Researcher: The target is a fluoroacetyl-CoA-specific thioesterase-like domain-containing protein from Actinomycetes.

Target sequence: MTAGTLRNRRTVTAEESAERWGNTGLDVLSTPAILGHVEQLCDAAMKPRIAEGQMTVGVAITLHHRAPVRVGRTVEYQVDAPGFARRMEFAFRLLDESGQTVCSGTHERAVIDVDAFKARMADRPVGARPANDVPARMEASG

Starting nanobody, numbered sequentially along the chain: QVQLQESGGGLVQAGGSLRLSCAASGSVLSSDIMGWYRQAPGKQREFVAISFDGAIMEAGSVKGRFTISRDNAKNTVYLQMNSLEPEDTAVYYCNVYKGRRNYWGQGTQVTVSA

Backbone model:
Amino acid sequence: MTAGTLRNRRTVTAEESAERWGNTGLDVLSTPAILGHVEQLCDAAMKPRIAEGQMTVGVAITLHHRAPVRVGRTVEYQVDAPGFARRMEFAFRLLDESGQTVCSGTHERAVIDVDAFKARMADRPVGARPANDVPARMEASG
Amino acid sequence: QVQLQESGGGLVQAGGSLRLSCAASGSVLSSDIMGWYRQAPGKQREFVAISFDGAIMEAGSVKGRFTISRDNAKNTVYLQMNSLEPEDTAVYYCNVYKGRRNYWGQGTQVTVSA
Repeated sequence: MTAGTLRNRRTVTAEESAERWGNTGLDVLSTPAILGHVEQLCDAAMKPRIAEGQMTVGVAITLHHRAPVRVGRTVEYQVDAPGFARRMEFAFRLLDESGQTVCSGTHERAVIDVDAFKARMADRPVGARPANDVPARMEASG
Repeated sequence: QVQLQESGGGLVQAGGSLRLSCAASGSVLSSDIMGWYRQAPGKQREFVAISFDGAIMEAGSVKGRFTISRDNAKNTVYLQMNSLEPEDTAVYYCNVYKGRRNYWGQGTQVTVSA
């Protein structure tokens, strides 16, 4: 169930252009920029609910980029936040100035304890792929 | 350090409106998170709304009735509360999240009579 919907209206900047990823002549909001903004929004929705020694990390994303938006135009990001938990799945969409959905998807984030996460990384052999070993939800963190 | 001063609480009849304000002193950037939480007697503190970097979120229970807004030049966040119901009776707390720390105001009482 959605605890709330985060809304952020942004004007697309040149730094967010697809041209930065080698698509010369495509002066439109890039898929990587959308991903980055969605992560920032989801993380910010979680930050006031986590403890000082914690952070959030991305676990998964699905993204359907359906229509372009030119640099200089406005998009509205909408992110549906579930009730707070140590693992949260957000649904998101971007609307253009006409209200048309131009992008949609889901993003999953997890709360980690920073010191514990760093200790696990230090013990891994070089080249090993990280396990998804985020702890089960902890009631004391909320 | 961030210090918070809340105002605007009070007694109002059901259906009425109130506007809460919270001024922050100290260094608060537009990218820092400001928001509102509330705690009714015998209940846990619950999320009401947040704002950061032009983004806003209001809890589903108050969507359409409460609106968060922010004046970054004044380091002030507002909560416009319309169509108030007795169930909205609570102490409302201002919050700033900055530098991995939460800062809280002392709270302002909102009481909605039938």

Modeller: All structures and binding changes here are computed predictions, not laboratory measurements.

Researcher: Is predicted binding diminished in the E58R, Y97F variant?

Modeller: Yes, diminished. Glu58 in CDR2 forms a salt bridge with the target's Arg7, whereas arginine only grazes target residues Ala3 to Thr5. In CDR3, Phe97 keeps tyrosine's contacts with the target's Lys47 and Pro48, so the lost charge pair is the likelier cause.

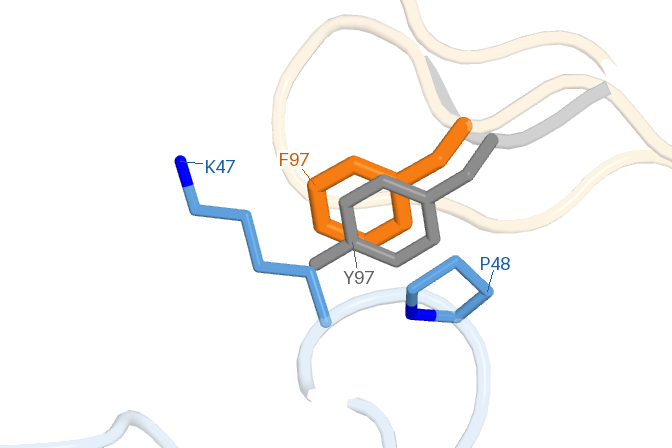
Y97F beside the target's Lys47 and Pro48, with the old side chain gray, the new one orange and target residues blue. Dashes in these pictures mark polar contacts in a single prediction; some don't hold up in repeat predictions, and the text doesn't count them.

Researcher: Would ordering I56G with N102Y give me a better binder?

Modeller: No, a worse one, by prediction. Gly56 in CDR2 retains the backbone hydrogen bond to the target's Arg7 but loses isoleucine's packing. In CDR3, Asn102 bonds to the target's Pro48 backbone; tyrosine instead bonds to Lys47, Ile50 and Glu52. Despite these additions, binder residues Ile33 and Tyr97 lose Pro48, suggesting an unsettled fit.

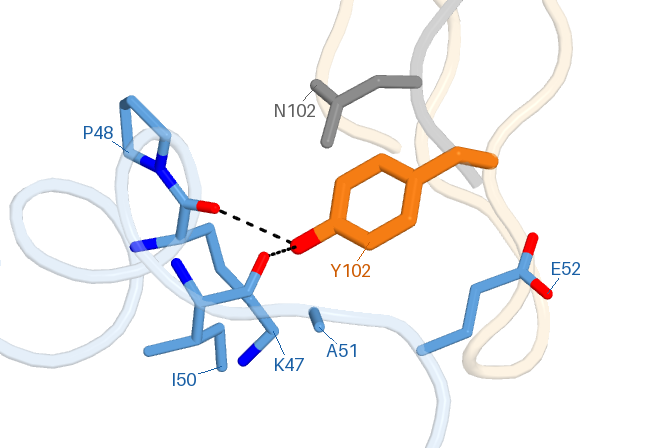
N102Y with target residues Lys47, Pro48 and Ile50 to Glu52.

Researcher: Would D53Y with Y97F tighten or loosen the grip?

Modeller: Loosen it greatly, the model predicts. Asp53 in CDR2 only brushes the target's Asn8, while Tyr97 lies against its Lys47 and Pro48. The variant has no reliable placement, so contacts cannot explain the loss.

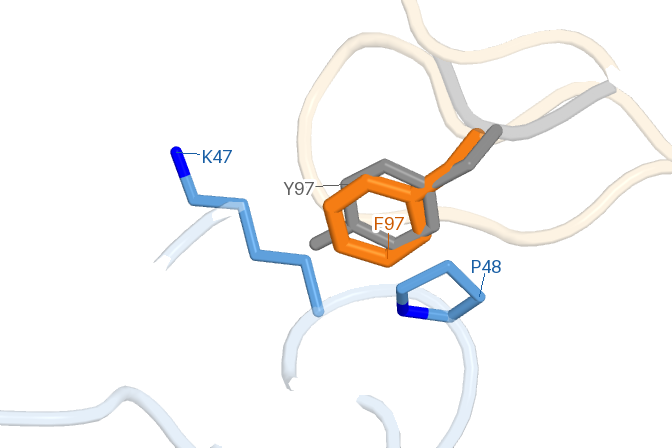
Y97F near the target's Lys47 and Pro48.

Researcher: Is binding diminished with M57I and R101N?

Modeller: Yes, predicted binding falls sharply. Met57 in CDR2 lies along the target's Gly4, Thr5 and Leu6, and Arg101 in CDR3 touches its Glu52. No dependable pose emerges. Branched isoleucine may fit that strand poorly, and asparagine removes a positive charge near an acid.

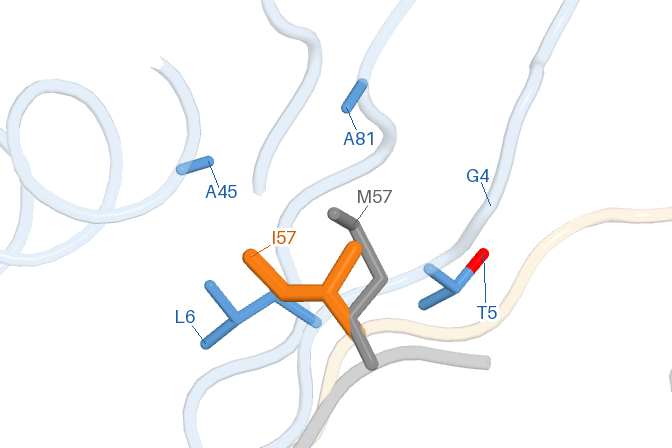
M57I, with the variant laid onto the earlier pose, near target residues Gly4 to Leu6, Ala45 and Ala81.

Researcher: Would A55T with E58Q be a better binder to order?

Modeller: No, it is predicted to be worse. Ala55 in CDR2 touches the target's Asn8; threonine adds a hydrogen bond there and reaches Leu6 and Leu41. But neutral Gln58 gives up the salt bridge to the target's Arg7, which may outweigh those additions.

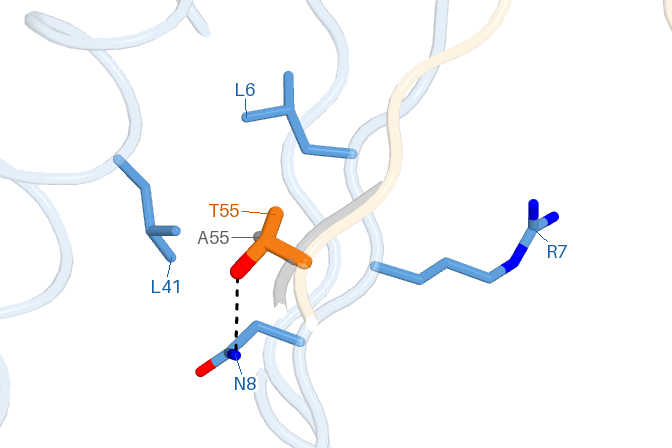
A55T among the target's Leu6, Arg7, Asn8 and Leu41.

Researcher: Would F52N with D53S tighten or loosen the grip?

Modeller: Loosen it substantially, in the prediction. Phe52 in CDR2 rests on a hydrophobic patch formed by the target's Leu6, Leu41 and Ala44. Neither new residue holds a lasting contact. Since Asp53 hardly touches the target, losing the aromatic ring probably matters more.

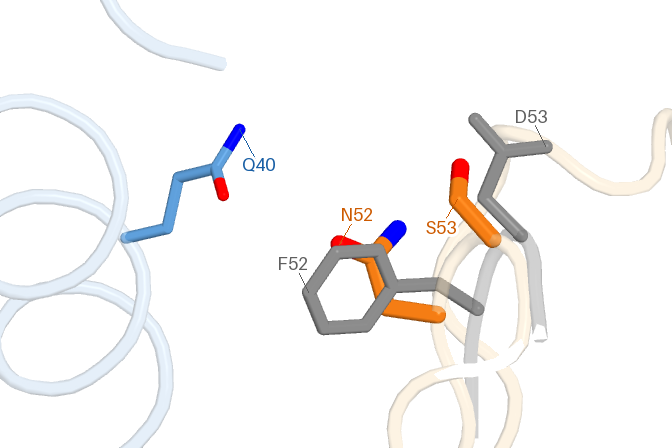
F52N and D53S near the target's Gln40, with the old binder laid onto the new pose.

Researcher: Is binding diminished in the I56A, N102T variant?

Modeller: No, predicted binding is about the same, and the starting design remains the current lead. Ala56 loses packing against the target's Arg7 but keeps the backbone bond. Thr102 only skims the target's Pro48, where asparagine made a hydrogen bond. Neither original side chain seems essential.

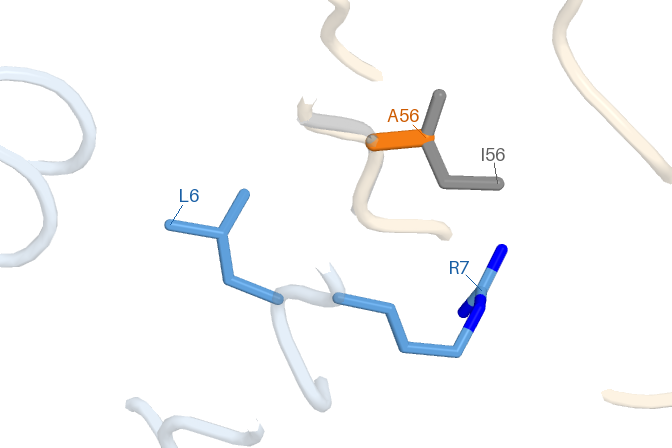
I56A beside the target's Leu6 and Arg7.

Researcher: Would ordering F52W with Y97W get me a better binder?

Modeller: No, a worse one is expected. Trp52 keeps the target's Leu41 and Ala44 but trades Leu6 for His37 and Gln40. Trp97 keeps the target's Lys47 but trades Pro48 for Ile50 and Ala51. The larger rings appear to shift the binder: its Asp53 gains a salt bridge to Arg10, while its Ile33 loses Pro48 and its Arg101 loses Glu52.

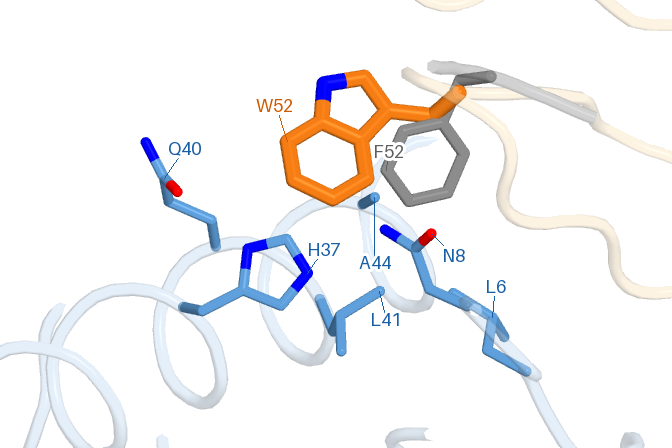
F52W with the target's Leu6, Asn8, His37, Gln40, Leu41 and Ala44.

Researcher: Would F52S with A55L tighten or loosen the grip?

Modeller: Loosen it markedly, as modelled, leaving no trustworthy pose. Serine is probably too small and polar to cover phenylalanine's hydrophobic patch, and leucine may crowd the target's Asn8, where alanine fits.

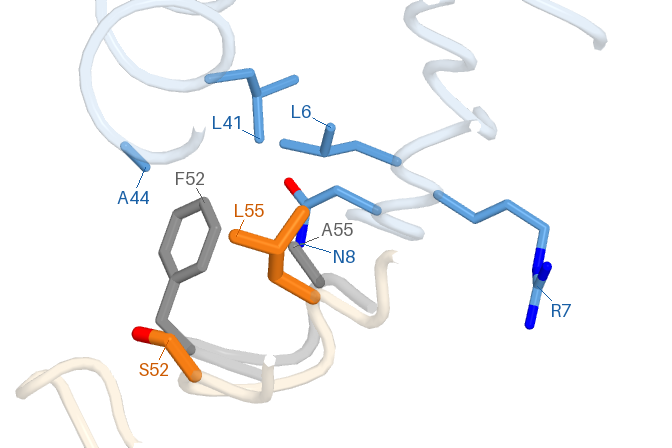
A55L and F52S near target residues Leu6 to Asn8, Leu41 and Ala44.

Researcher: Is binding diminished with I33L and Y97F?

Modeller: Yes, the predicted drop is large. Ile33 in CDR1 meets Ala44, Lys47 and Pro48 on a target helix. Leucine loses Lys47, while Phe97 loses Pro48. Leucine is the same size as isoleucine but branches differently, so shape may matter here.

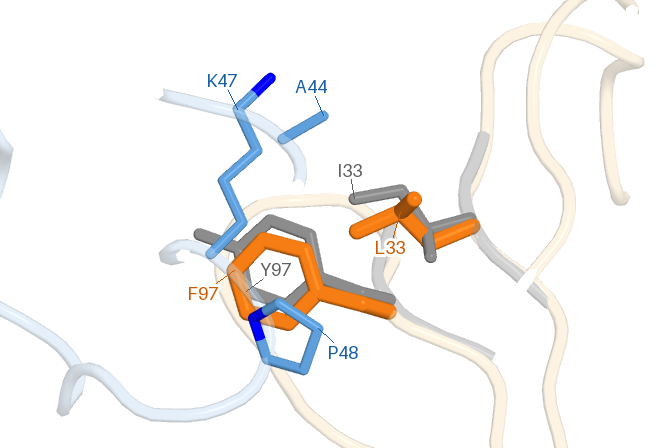
I33L and Y97F against the target's Ala44, Lys47 and Pro48.

Researcher: Would ordering I56R with N102L give me a better binder?

Modeller: Yes, a better one by prediction, and it becomes the current lead. Arg56 keeps the backbone bond to the target's Arg7, without isoleucine's packing. Leu102 replaces a hydrogen bond to the target's Pro48 with nonpolar contact. That plausibly suits the proline ring, though neither mutation is tried alone.

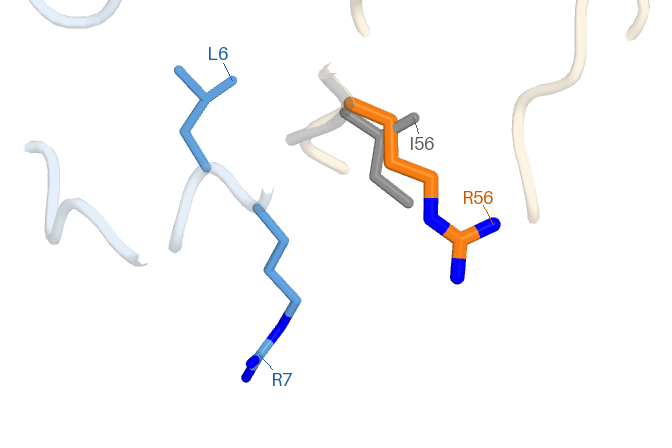
I56R beside the target's Leu6 and Arg7.

Researcher: From that lead, would R56V with Y97H tighten or loosen the grip?

Modeller: Loosen it considerably, the model says. Val56 preserves the backbone bond to the target's Arg7. His97 hydrogen-bonds to the target's Lys47 backbone but leaves Pro48, as do the binder's Ile33 and Leu102. Its framework residues Tyr37 and Phe47 meet that proline instead, suggesting a less favorable seating.

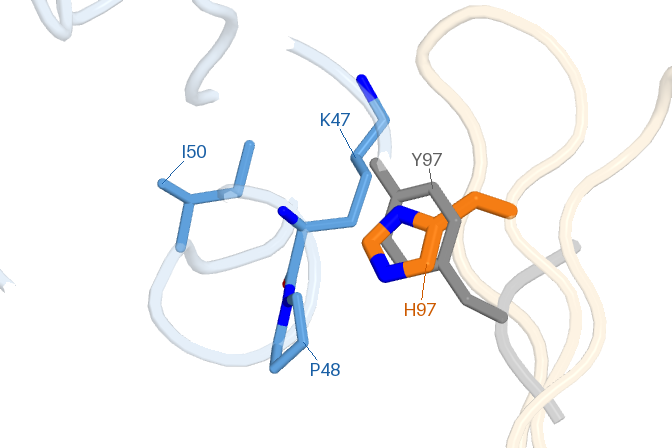
Y97H near the target's Lys47, Pro48 and Ile50.

Researcher: Is binding diminished in the R100P, R101E variant?

Modeller: Yes, heavily, according to the prediction. In the current lead, Arg101 forms a salt bridge with the target's Glu52, and Arg100 grazes Glu52 and Val114. Neither replacement stays in contact, and the binder's Gly54 loses a backbone bond to the target's Asn8. Glutamate probably repels Glu52, and proline may distort CDR3.

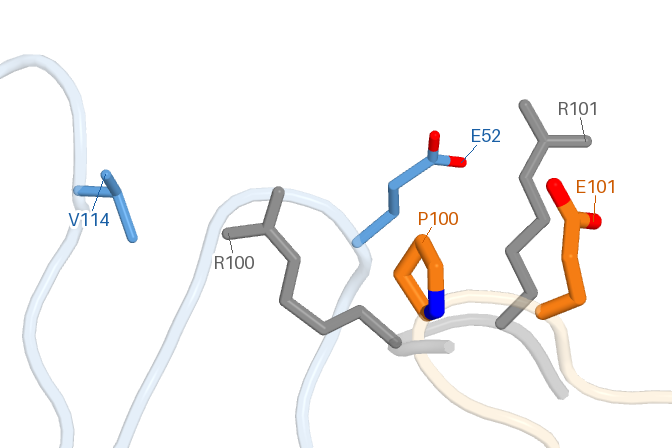
R100P and R101E with the target's Glu52 and Val114.

Researcher: Would I33M with A55L be a better binder to order?

Modeller: No, a far worse one is predicted, with no convincing pose. Flexible methionine may fit the target helix less snugly than Ile33, and leucine may again be too bulky beside the target's Asn8. Their effects cannot be separated.

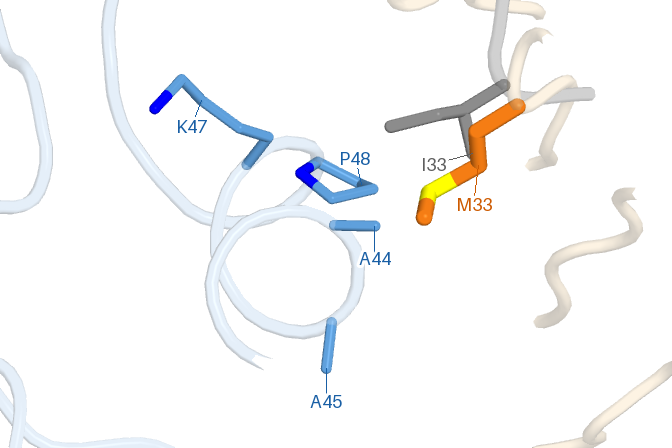
I33M near the target's Ala44, Ala45, Lys47 and Pro48.

Researcher: Would M57I with Y97F tighten or loosen the grip?

Modeller: Loosen it greatly, by prediction. In the current lead, Met57 spans target residues Gly4 to Leu6 and Ala81, and Tyr97 meets Lys47 and Pro48. As with the earlier M57I variant, no reliable pose forms, hinting that methionine's long, unbranched chain matters.

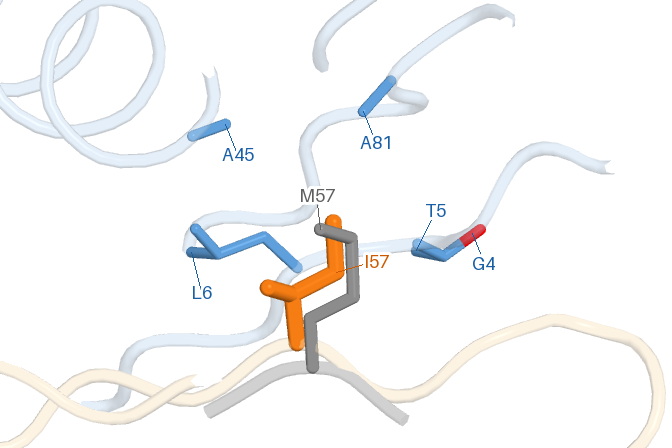
M57I near target residues Gly4 to Leu6, Ala45 and Ala81.

Researcher: Is binding diminished with R56Y and Y97F?

Modeller: No; predicted binding is enhanced, and this becomes the current lead. Tyr56 keeps the backbone bond and restores packing against the target's Arg7, where an aromatic ring may be more welcome than another positive charge. Phe97 retains the target's Lys47 and Pro48. Its presence in earlier, poorer variants evidently does not rule it out, though its own contribution is unknown.

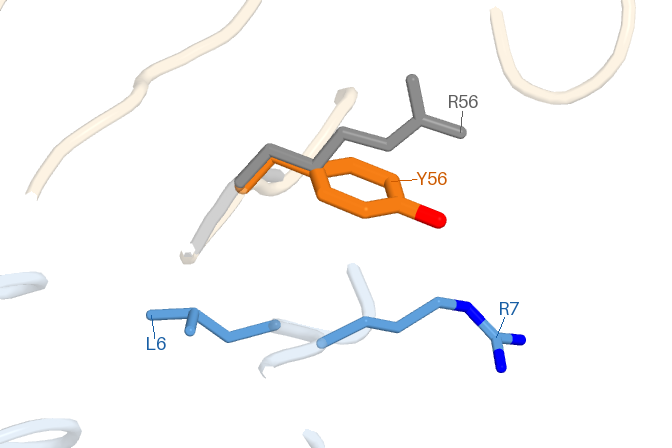
R56Y beside the target's Leu6 and Arg7.

Researcher: Which design is best overall?

Modeller: That one, carrying I56Y, Y97F and N102L relative to the start. Its predicted binding is far better, and its modelled interface is confident.

Final sequence: QVQLQESGGGLVQAGGSLRLSCAASGSVLSSDIMGWYRQAPGKQREFVAISFDGAYMEAGSVKGRFTISRDNAKNTVYLQMNSLEPEDTAVYYCNVFKGRRLYWGQGTQVTVSA

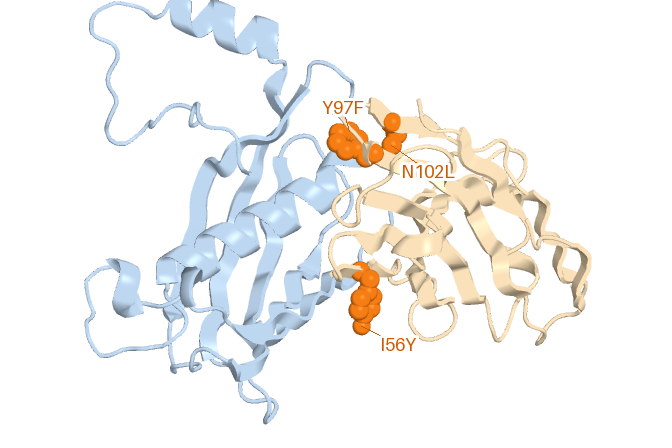
The final complex, target pale blue and binder pale orange, with side chains that differ from the start as orange spheres.

Researcher: What does this target want from a binder?

Modeller: The predictions favor CDR2 running along the target strand from Gly4 to Asn8. On the binder, that means a backbone bond from position 56 to Arg7, ideally with tyrosine packing there, a small residue at 55, methionine at 57, and phenylalanine at 52 covering Leu6, Leu41 and Ala44.

Around the target's Lys47 and Pro48, they favor fitted nonpolar contacts: isoleucine at 33, phenylalanine or tyrosine at 97, and leucine at 102. Arg101 supplies a positive partner for the target's Glu52. Glu58 also seems worth keeping, although its salt bridge is not evident in the final model.

They disfavor small polar residues at 52, tryptophans at 52 and 97 together, leucine at 55, replacing Ile33 or Met57, and an acid at 101. Because the mutations come in pairs, each preference is an inference.